Mutating an antibody Fv against an actinomycete thioredoxin

The surface this Fv covers on thioredoxin from Actinomycetes centres on the tryptophan-bearing active-site loop, the helix that follows it and a neighbouring loop near the C terminus. It is a largely nonpolar patch, with some exposed backbone and an arginine and an aspartate nearby. All the structures and binding effects described here are computed predictions, and none has been measured.

Target sequence: MAPKPVDALTETAFPDRVLAAETPVLIQFWAPWCAPCRMMTPIVEQIAEEQKGHLDVVKVNVDDEPALAIQHGVSSIPAFIVYADGERKEQWVGASPKPVLERTLAAYLR

Starting Fv: VH: QVQLQESGPGLVKPSQTLSLTCSFSGFSFSTDQVFVGWIRQPSGKGLEWLAYIFYFGVTDYNPSLKSRLTISKDTSKNQVSLKITSVTAADTAVYFCARLDDYGFDYWGQGTLVTVSS VL: DIQMTQSTSSLSASVGDRVTITCRASQRISKGLAWYQQKPGKAVKLLIYYASRLESGVPSRFSGSGSGTDYTLTISSLQQEDFATYFCQQNYELPYTFGQGTKLEIK

HC and LC mark the binder's heavy and light chains, each numbered sequentially rather than by an antibody scheme. Every design is made from the parent sequence, meaning the best one so far, and is compared with it.

The first design combines HC Y52M with LC Y50W and is predicted to weaken binding. In the parent sequence, HC Y52 in CDR-H2 rests against target M39, and LC Y50 in CDR-L2 against target W33. The mutant cannot be placed reliably, so its contacts are unknown. Either trading a ring for a flexible chain or fitting a larger ring beside target W33 could be responsible.

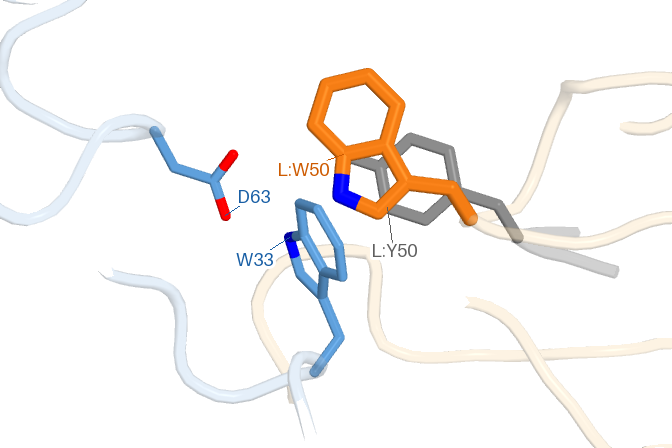
LC Y50W beside target W33 and D63, with the old side chain in gray, the new one in orange and target residues in blue. Here and below, any dashes link polar atoms that lie close in one sampled model; the discussion ignores those that don't recur across predictions.

With HC Q33V and HC F35I, both in CDR-H1, predicted binding is reduced. HC Q33 normally hydrogen bonds to the backbone of target A95, while HC F35 covers A35, P36 and M39 on the target helix. Valine's side chain cannot make that bond, and isoleucine lacks the flat face of a ring. Both are plausible costs, though there is no dependable model of the complex to confirm them.

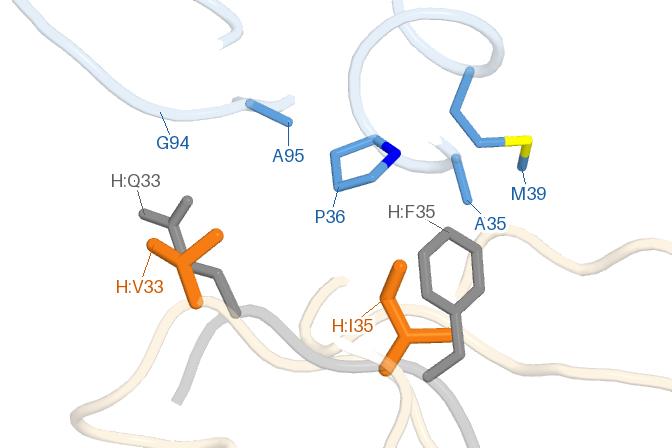
HC F35I and HC Q33V with target A35, P36, M39, G94 and A95.

HC V58S, in CDR-H2, is predicted to boost binding greatly. Valine lies against target M39 and serine does too, so the contacts do not explain the gain. Perhaps a smaller, polar residue sits more comfortably among the aromatic side chains around that methionine. This design becomes the parent sequence.

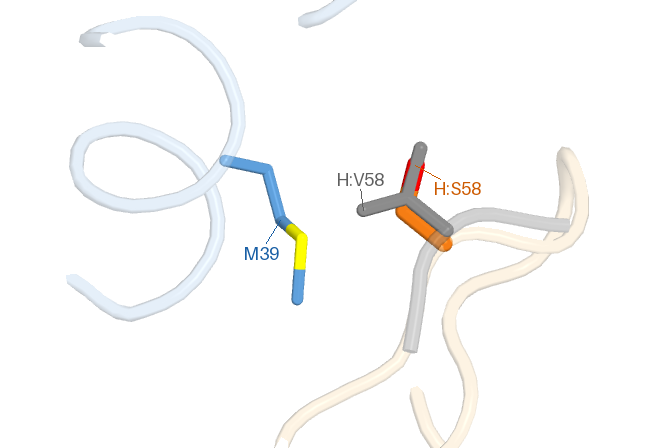
HC V58S next to target M39.

LC N91S, in CDR-L3, leaves predicted binding about unchanged. The asparagine hydrogen bonds through its backbone to target R38, whereas the serine only grazes target P32, W33 and R38. That bond seems to count for little here, and the mutation is not kept.

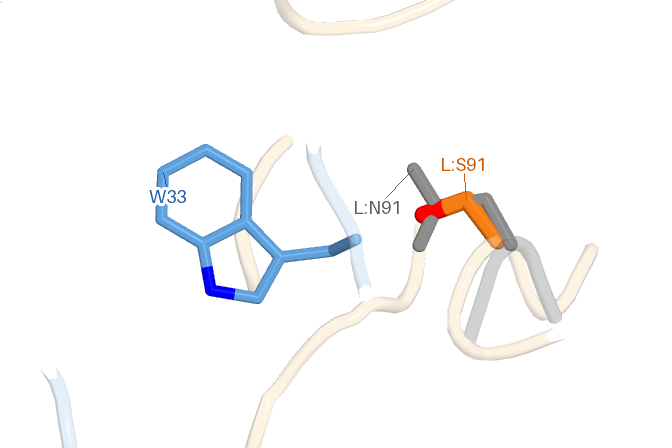
LC N91S next to target W33.

Pairing HC D102T with LC K31R is predicted to strengthen binding. HC D102 in CDR-H3 only skims target W33 through P36 and I77, while threonine settles against W33 and C34. LC position 31, in CDR-L1, has no lasting target contact with either side chain. Elsewhere, HC Q33 gains packing with target G94 and LC N91 with target W33, while HC S58 loses its contact with target M39. Replacing a charge with a small neutral group beside this nonpolar site is the likelier explanation, but neither mutation is tested alone. Both are carried forward.

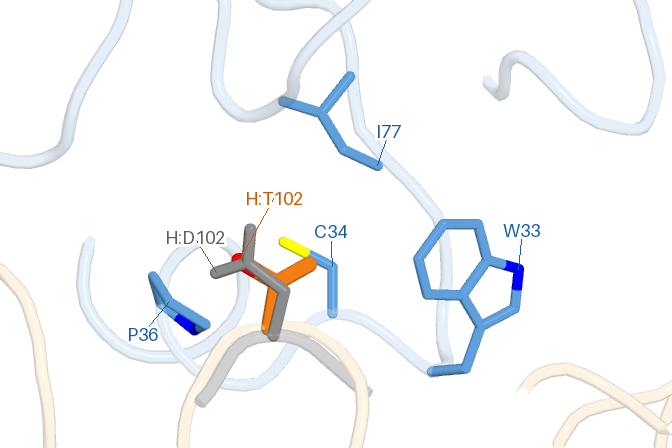
HC D102T among target W33, C34, P36 and I77.

HC F56L, in CDR-H2, is predicted to diminish binding. Phenylalanine spans A95, S96 and P97 on the target loop, and leucine keeps the last two but loses A95. Being hydrophobic is apparently not enough at this position, where the breadth of the ring probably matters. The phenylalanine stays.

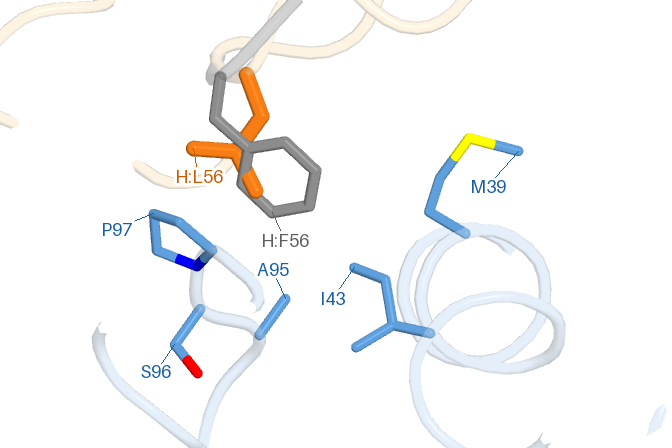
HC F56L with target M39, I43, A95, S96 and P97.

With LC S30R and LC G32D in CDR-L1, the modelled interface deteriorates sharply. Both original residues lightly brush target W33, and LC S30 also brushes target D63. No trustworthy arrangement emerges for the mutant. There may be little room for larger side chains here, and an aspartate in place of glycine could also strain the loop or repel target D63.

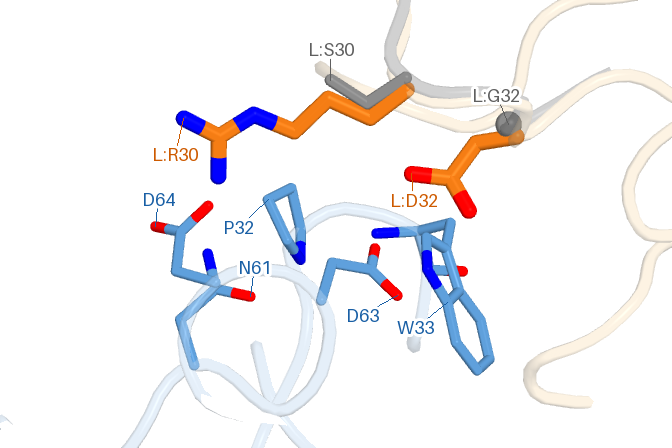
LC G32D and LC S30R laid onto the earlier design's pose, with target P32, W33, N61, D63 and D64.

HC D60L together with HC T102I is predicted to weaken binding greatly. HC D60 in CDR-H2 sits at the fringe of target R38 and M39, and HC T102 lies against target W33 and C34. The new contacts are too uncertain to read. Leucine removes a negative charge that may complement the arginine, while isoleucine adds bulk and removes a hydroxyl at the active site, so either could be costly.

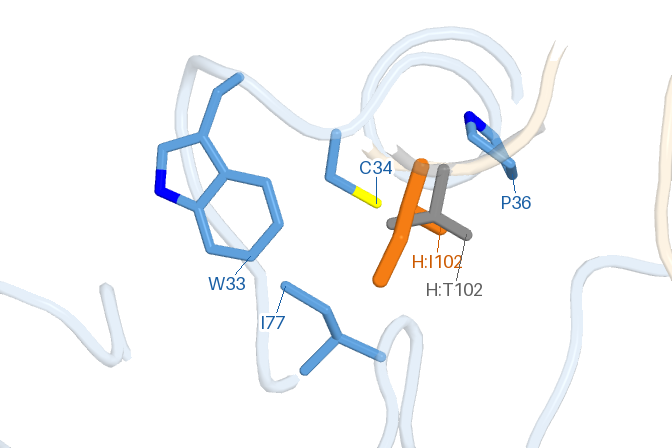
HC T102I among target W33, C34, P36 and I77.

For HC F35A with LC E93D, predicted binding is much reduced. Alanine keeps none of the ring's steady contacts with target A35, P36 and M39, while LC position 93 in CDR-L3 stays in marginal contact with target R38. HC Q33 also loses its packing on target G94 and its bond to A95, and HC Y52 loses a hydrogen bond it makes to target R38 in the parent sequence. New contacts do not compensate: HC F54 meets target A35, HC S58 meets target M39, and the LC Y92 backbone bonds to target R38. The missing ring is the likelier cause, although it is not isolated.

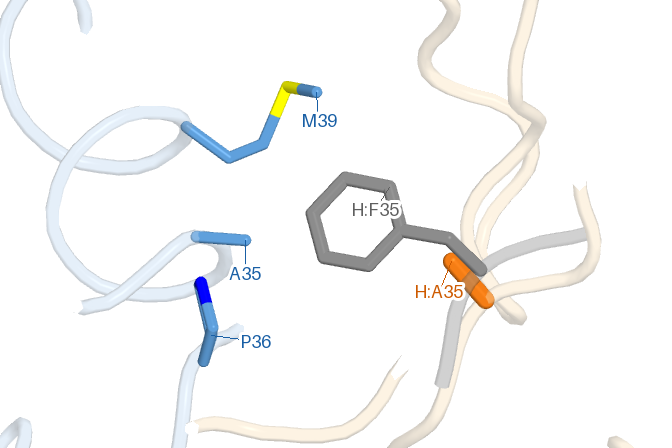
HC F35A opposite target A35, P36 and M39.

HC F54M, in CDR-H2, is predicted to diminish binding severely. Phenylalanine bridges the target's helix and loop by touching P36, M39 and A95, whereas methionine retains only M39. HC S58 regains target M39, but HC Q33 again lets go of target G94 and A95, and HC Y52 of target R38. Since this is a single mutation, it suggests that the ring both supplies packing and holds its neighbours in position.

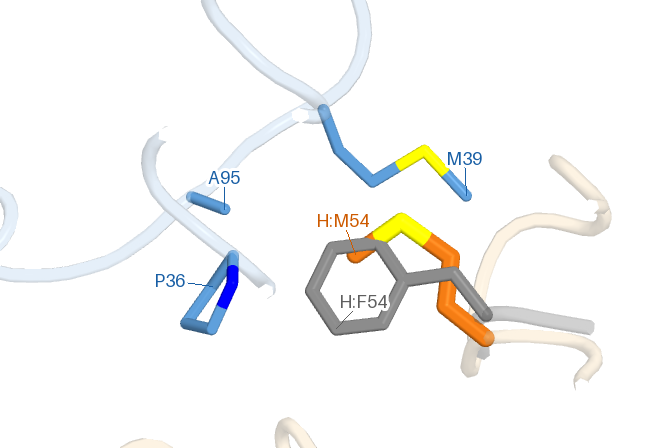
HC F54M with target P36, M39 and A95.

With LC N91D, predicted binding is essentially unchanged. Aspartate keeps the asparagine's contact with target W33 and adds a backbone hydrogen bond to target R38, while HC Q33 slips off target G94. These changes may cancel or may simply be minor. The parent sequence stays as it is.

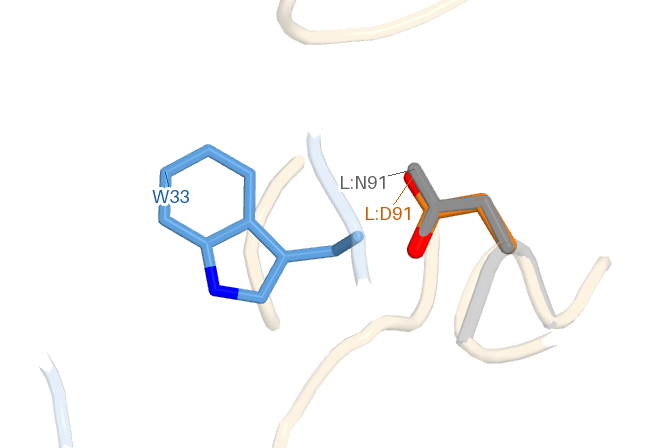
LC N91D beside target W33.

Combining HC Y55K and HC F56S in CDR-H2 is predicted to weaken binding substantially. The tyrosine hydrogen bonds to the backbone of target A95, and the phenylalanine lies along target A95 to P97. The mutant has no well-defined placement. A flexible cation and a small polar residue presumably cover this uncharged loop poorly, in keeping with the cost of HC F56L.

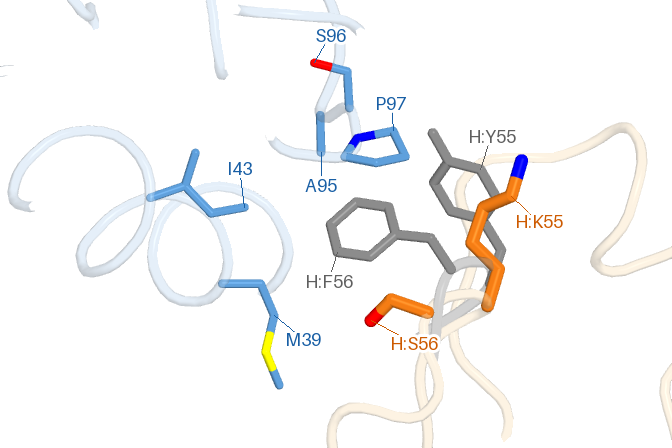
HC F56S and HC Y55K with target M39, I43, A95, S96 and P97.

When HC Y55R is paired with HC T102Y, the modelled interface deteriorates greatly. This replaces both the tyrosine that bonds to target A95 and the threonine seated on target W33 and C34. A large ring may crowd the active site, and arginine may not reproduce the tyrosine's geometry, but without a reliable structure both ideas remain guesses.

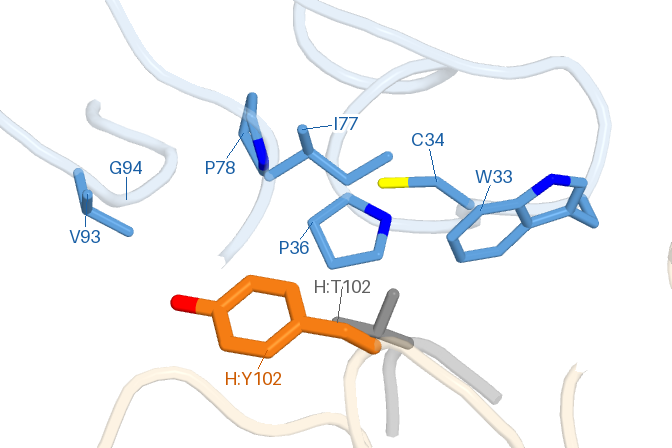
HC T102Y with target W33, C34, P36, I77, P78, V93 and G94.

LC Y50H with LC Y92R leaves predicted binding about level. Histidine still lies against target W33 but gives up the tyrosine's hydrogen bond to target D63. In CDR-L3, arginine takes over the contact with target P32, perhaps through the nonpolar part of its side chain. These positions seem fairly tolerant when the packing survives, and neither mutation is adopted.

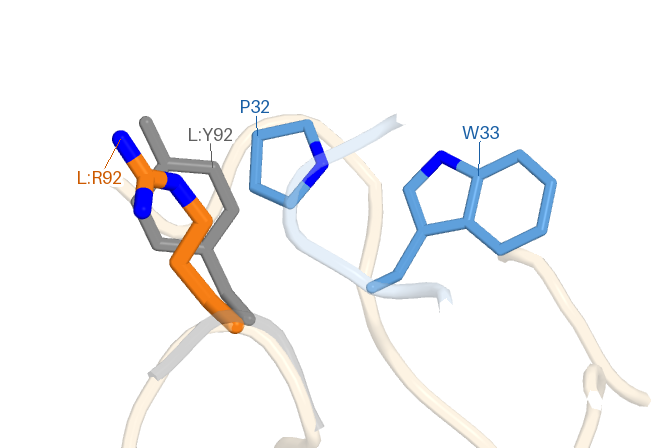
LC Y92R beside target P32 and W33.

HC F35W is predicted to diminish binding drastically. Phenylalanine fits against target A35, P36 and M39, and with tryptophan the Fv can no longer be positioned with confidence. Aromatic character alone does not seem to suffice. Together with the paired designs containing isoleucine and alanine, this suggests a space closely matched to phenylalanine.

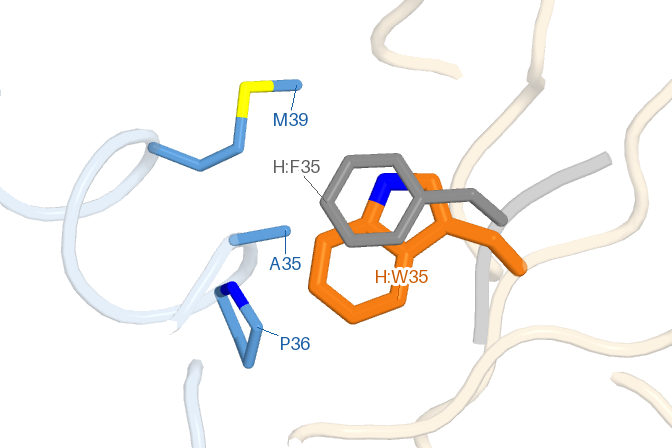
HC F35W opposite target A35, P36 and M39.

For LC E55Q with LC N91S, predicted binding is improved. LC position 55, in CDR-L2, makes no persistent target contact before or after. LC position 91 exchanges packing against target W33 for a backbone hydrogen bond to target R38. That does not readily explain the gain, since LC N91D makes the same bond without benefit and LC N91S alone is neutral in an earlier parent sequence. Removing the glutamate's charge may help indirectly, or the two may act together. Both join the parent sequence.

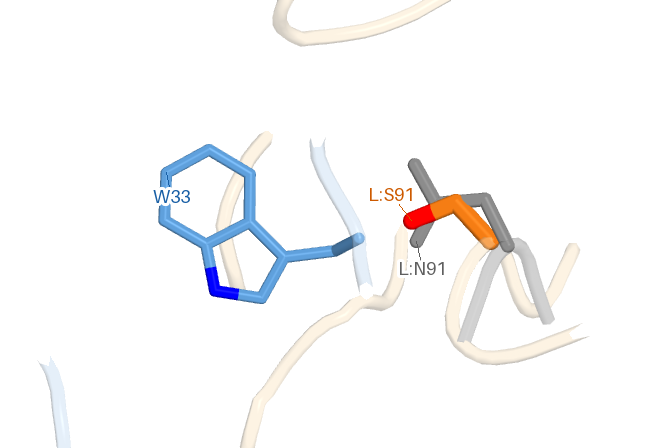
LC N91S near target W33.

HC G104P with the reversion LC S91N leaves predicted binding much the same. Neither glycine nor proline at this CDR-H3 position steadily touches the target. The restored asparagine bonds to the backbone of target W33, replacing the serine's backbone bond to target R38. HC F56 also gains target I43, HC S58 gains target M39, and HC T102 forms a backbone-to-backbone hydrogen bond with target A35. The extra contacts bring no clear advantage, and the pair is not kept.

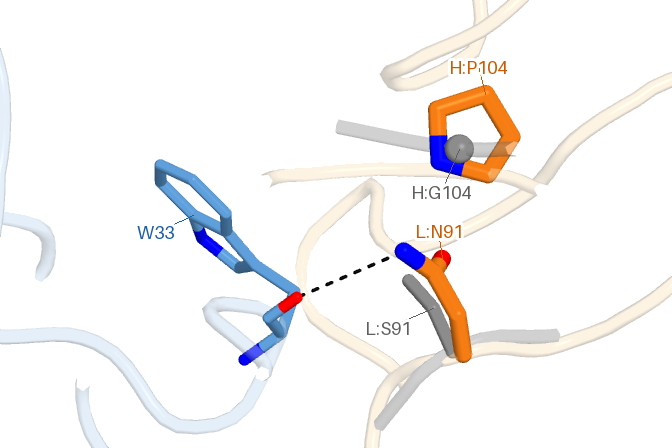
LC S91N and HC G104P with target W33.

With HC D32S in CDR-H1, predicted binding is effectively unchanged. Neither aspartate nor serine makes a stable contact with the target, which probably explains why losing the charge matters so little. The parent sequence is retained.

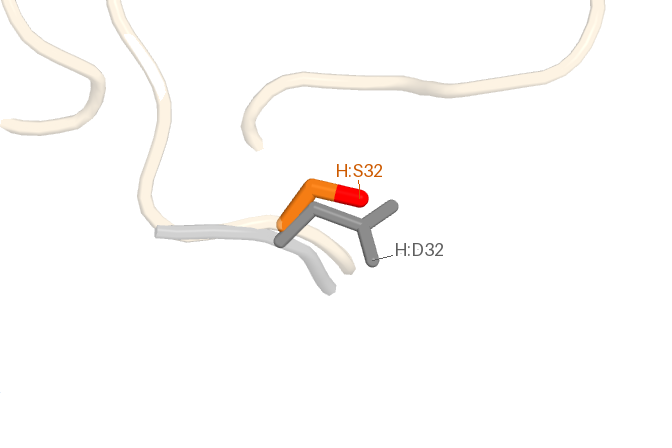
HC D32S, with no target residue close enough to be drawn.

The best design overall carries HC V58S, HC D102T, LC K31R, LC E55Q and LC N91S. Its predicted binding is greatly improved over the starting Fv, and its interface is modelled with confidence.

Final Fv: VH: QVQLQESGPGLVKPSQTLSLTCSFSGFSFSTDQVFVGWIRQPSGKGLEWLAYIFYFGSTDYNPSLKSRLTISKDTSKNQVSLKITSVTAADTAVYFCARLDTYGFDYWGQGTLVTVSS VL: DIQMTQSTSSLSASVGDRVTITCRASQRISRGLAWYQQKPGKAVKLLIYYASRLQSGVPSRFSGSGSGTDYTLTISSLQQEDFATYFCQQSYELPYTFGQGTKLEIK

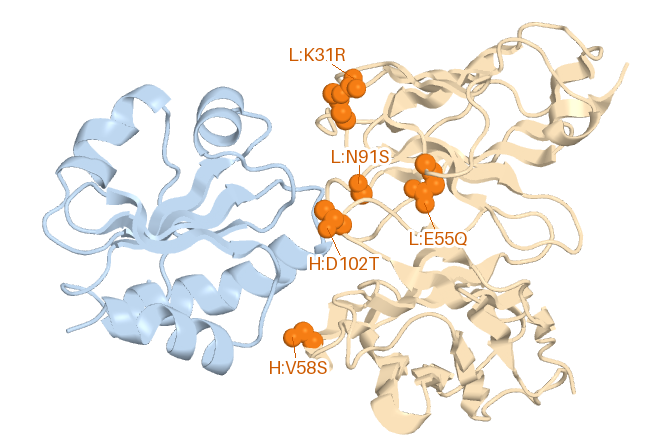
The whole final complex, with the target in pale blue, the binder in pale orange and side chains that differ from the start as orange spheres.

Against this target, the predictions favor well-fitted heavy-chain rings: HC F35 on target A35, P36 and M39, HC F54 bridging the helix to target A95, and HC F56 along target A95 to P97. The best design also keeps HC Y52 on target M39, and HC Q33 and HC Y55 bonded to the backbone of target A95, though these three are only mutated in pairs. Serine is preferred to valine at HC 58, and a small neutral residue appears to suit HC 102, which joins HC Y103 and LC Y50 around target W33.

The light chain meets target P32 through LC Y92, and target R38 through LC S91, L94 and Y96, with some freedom of side chain at LC 50, 91 and 92. The predictions argue against shrinking or enlarging the central phenylalanines and, less certainly, against a positive charge at HC 55, a nonpolar residue at HC 60, extra bulk at HC 102, or larger charged residues at LC 30 and 32.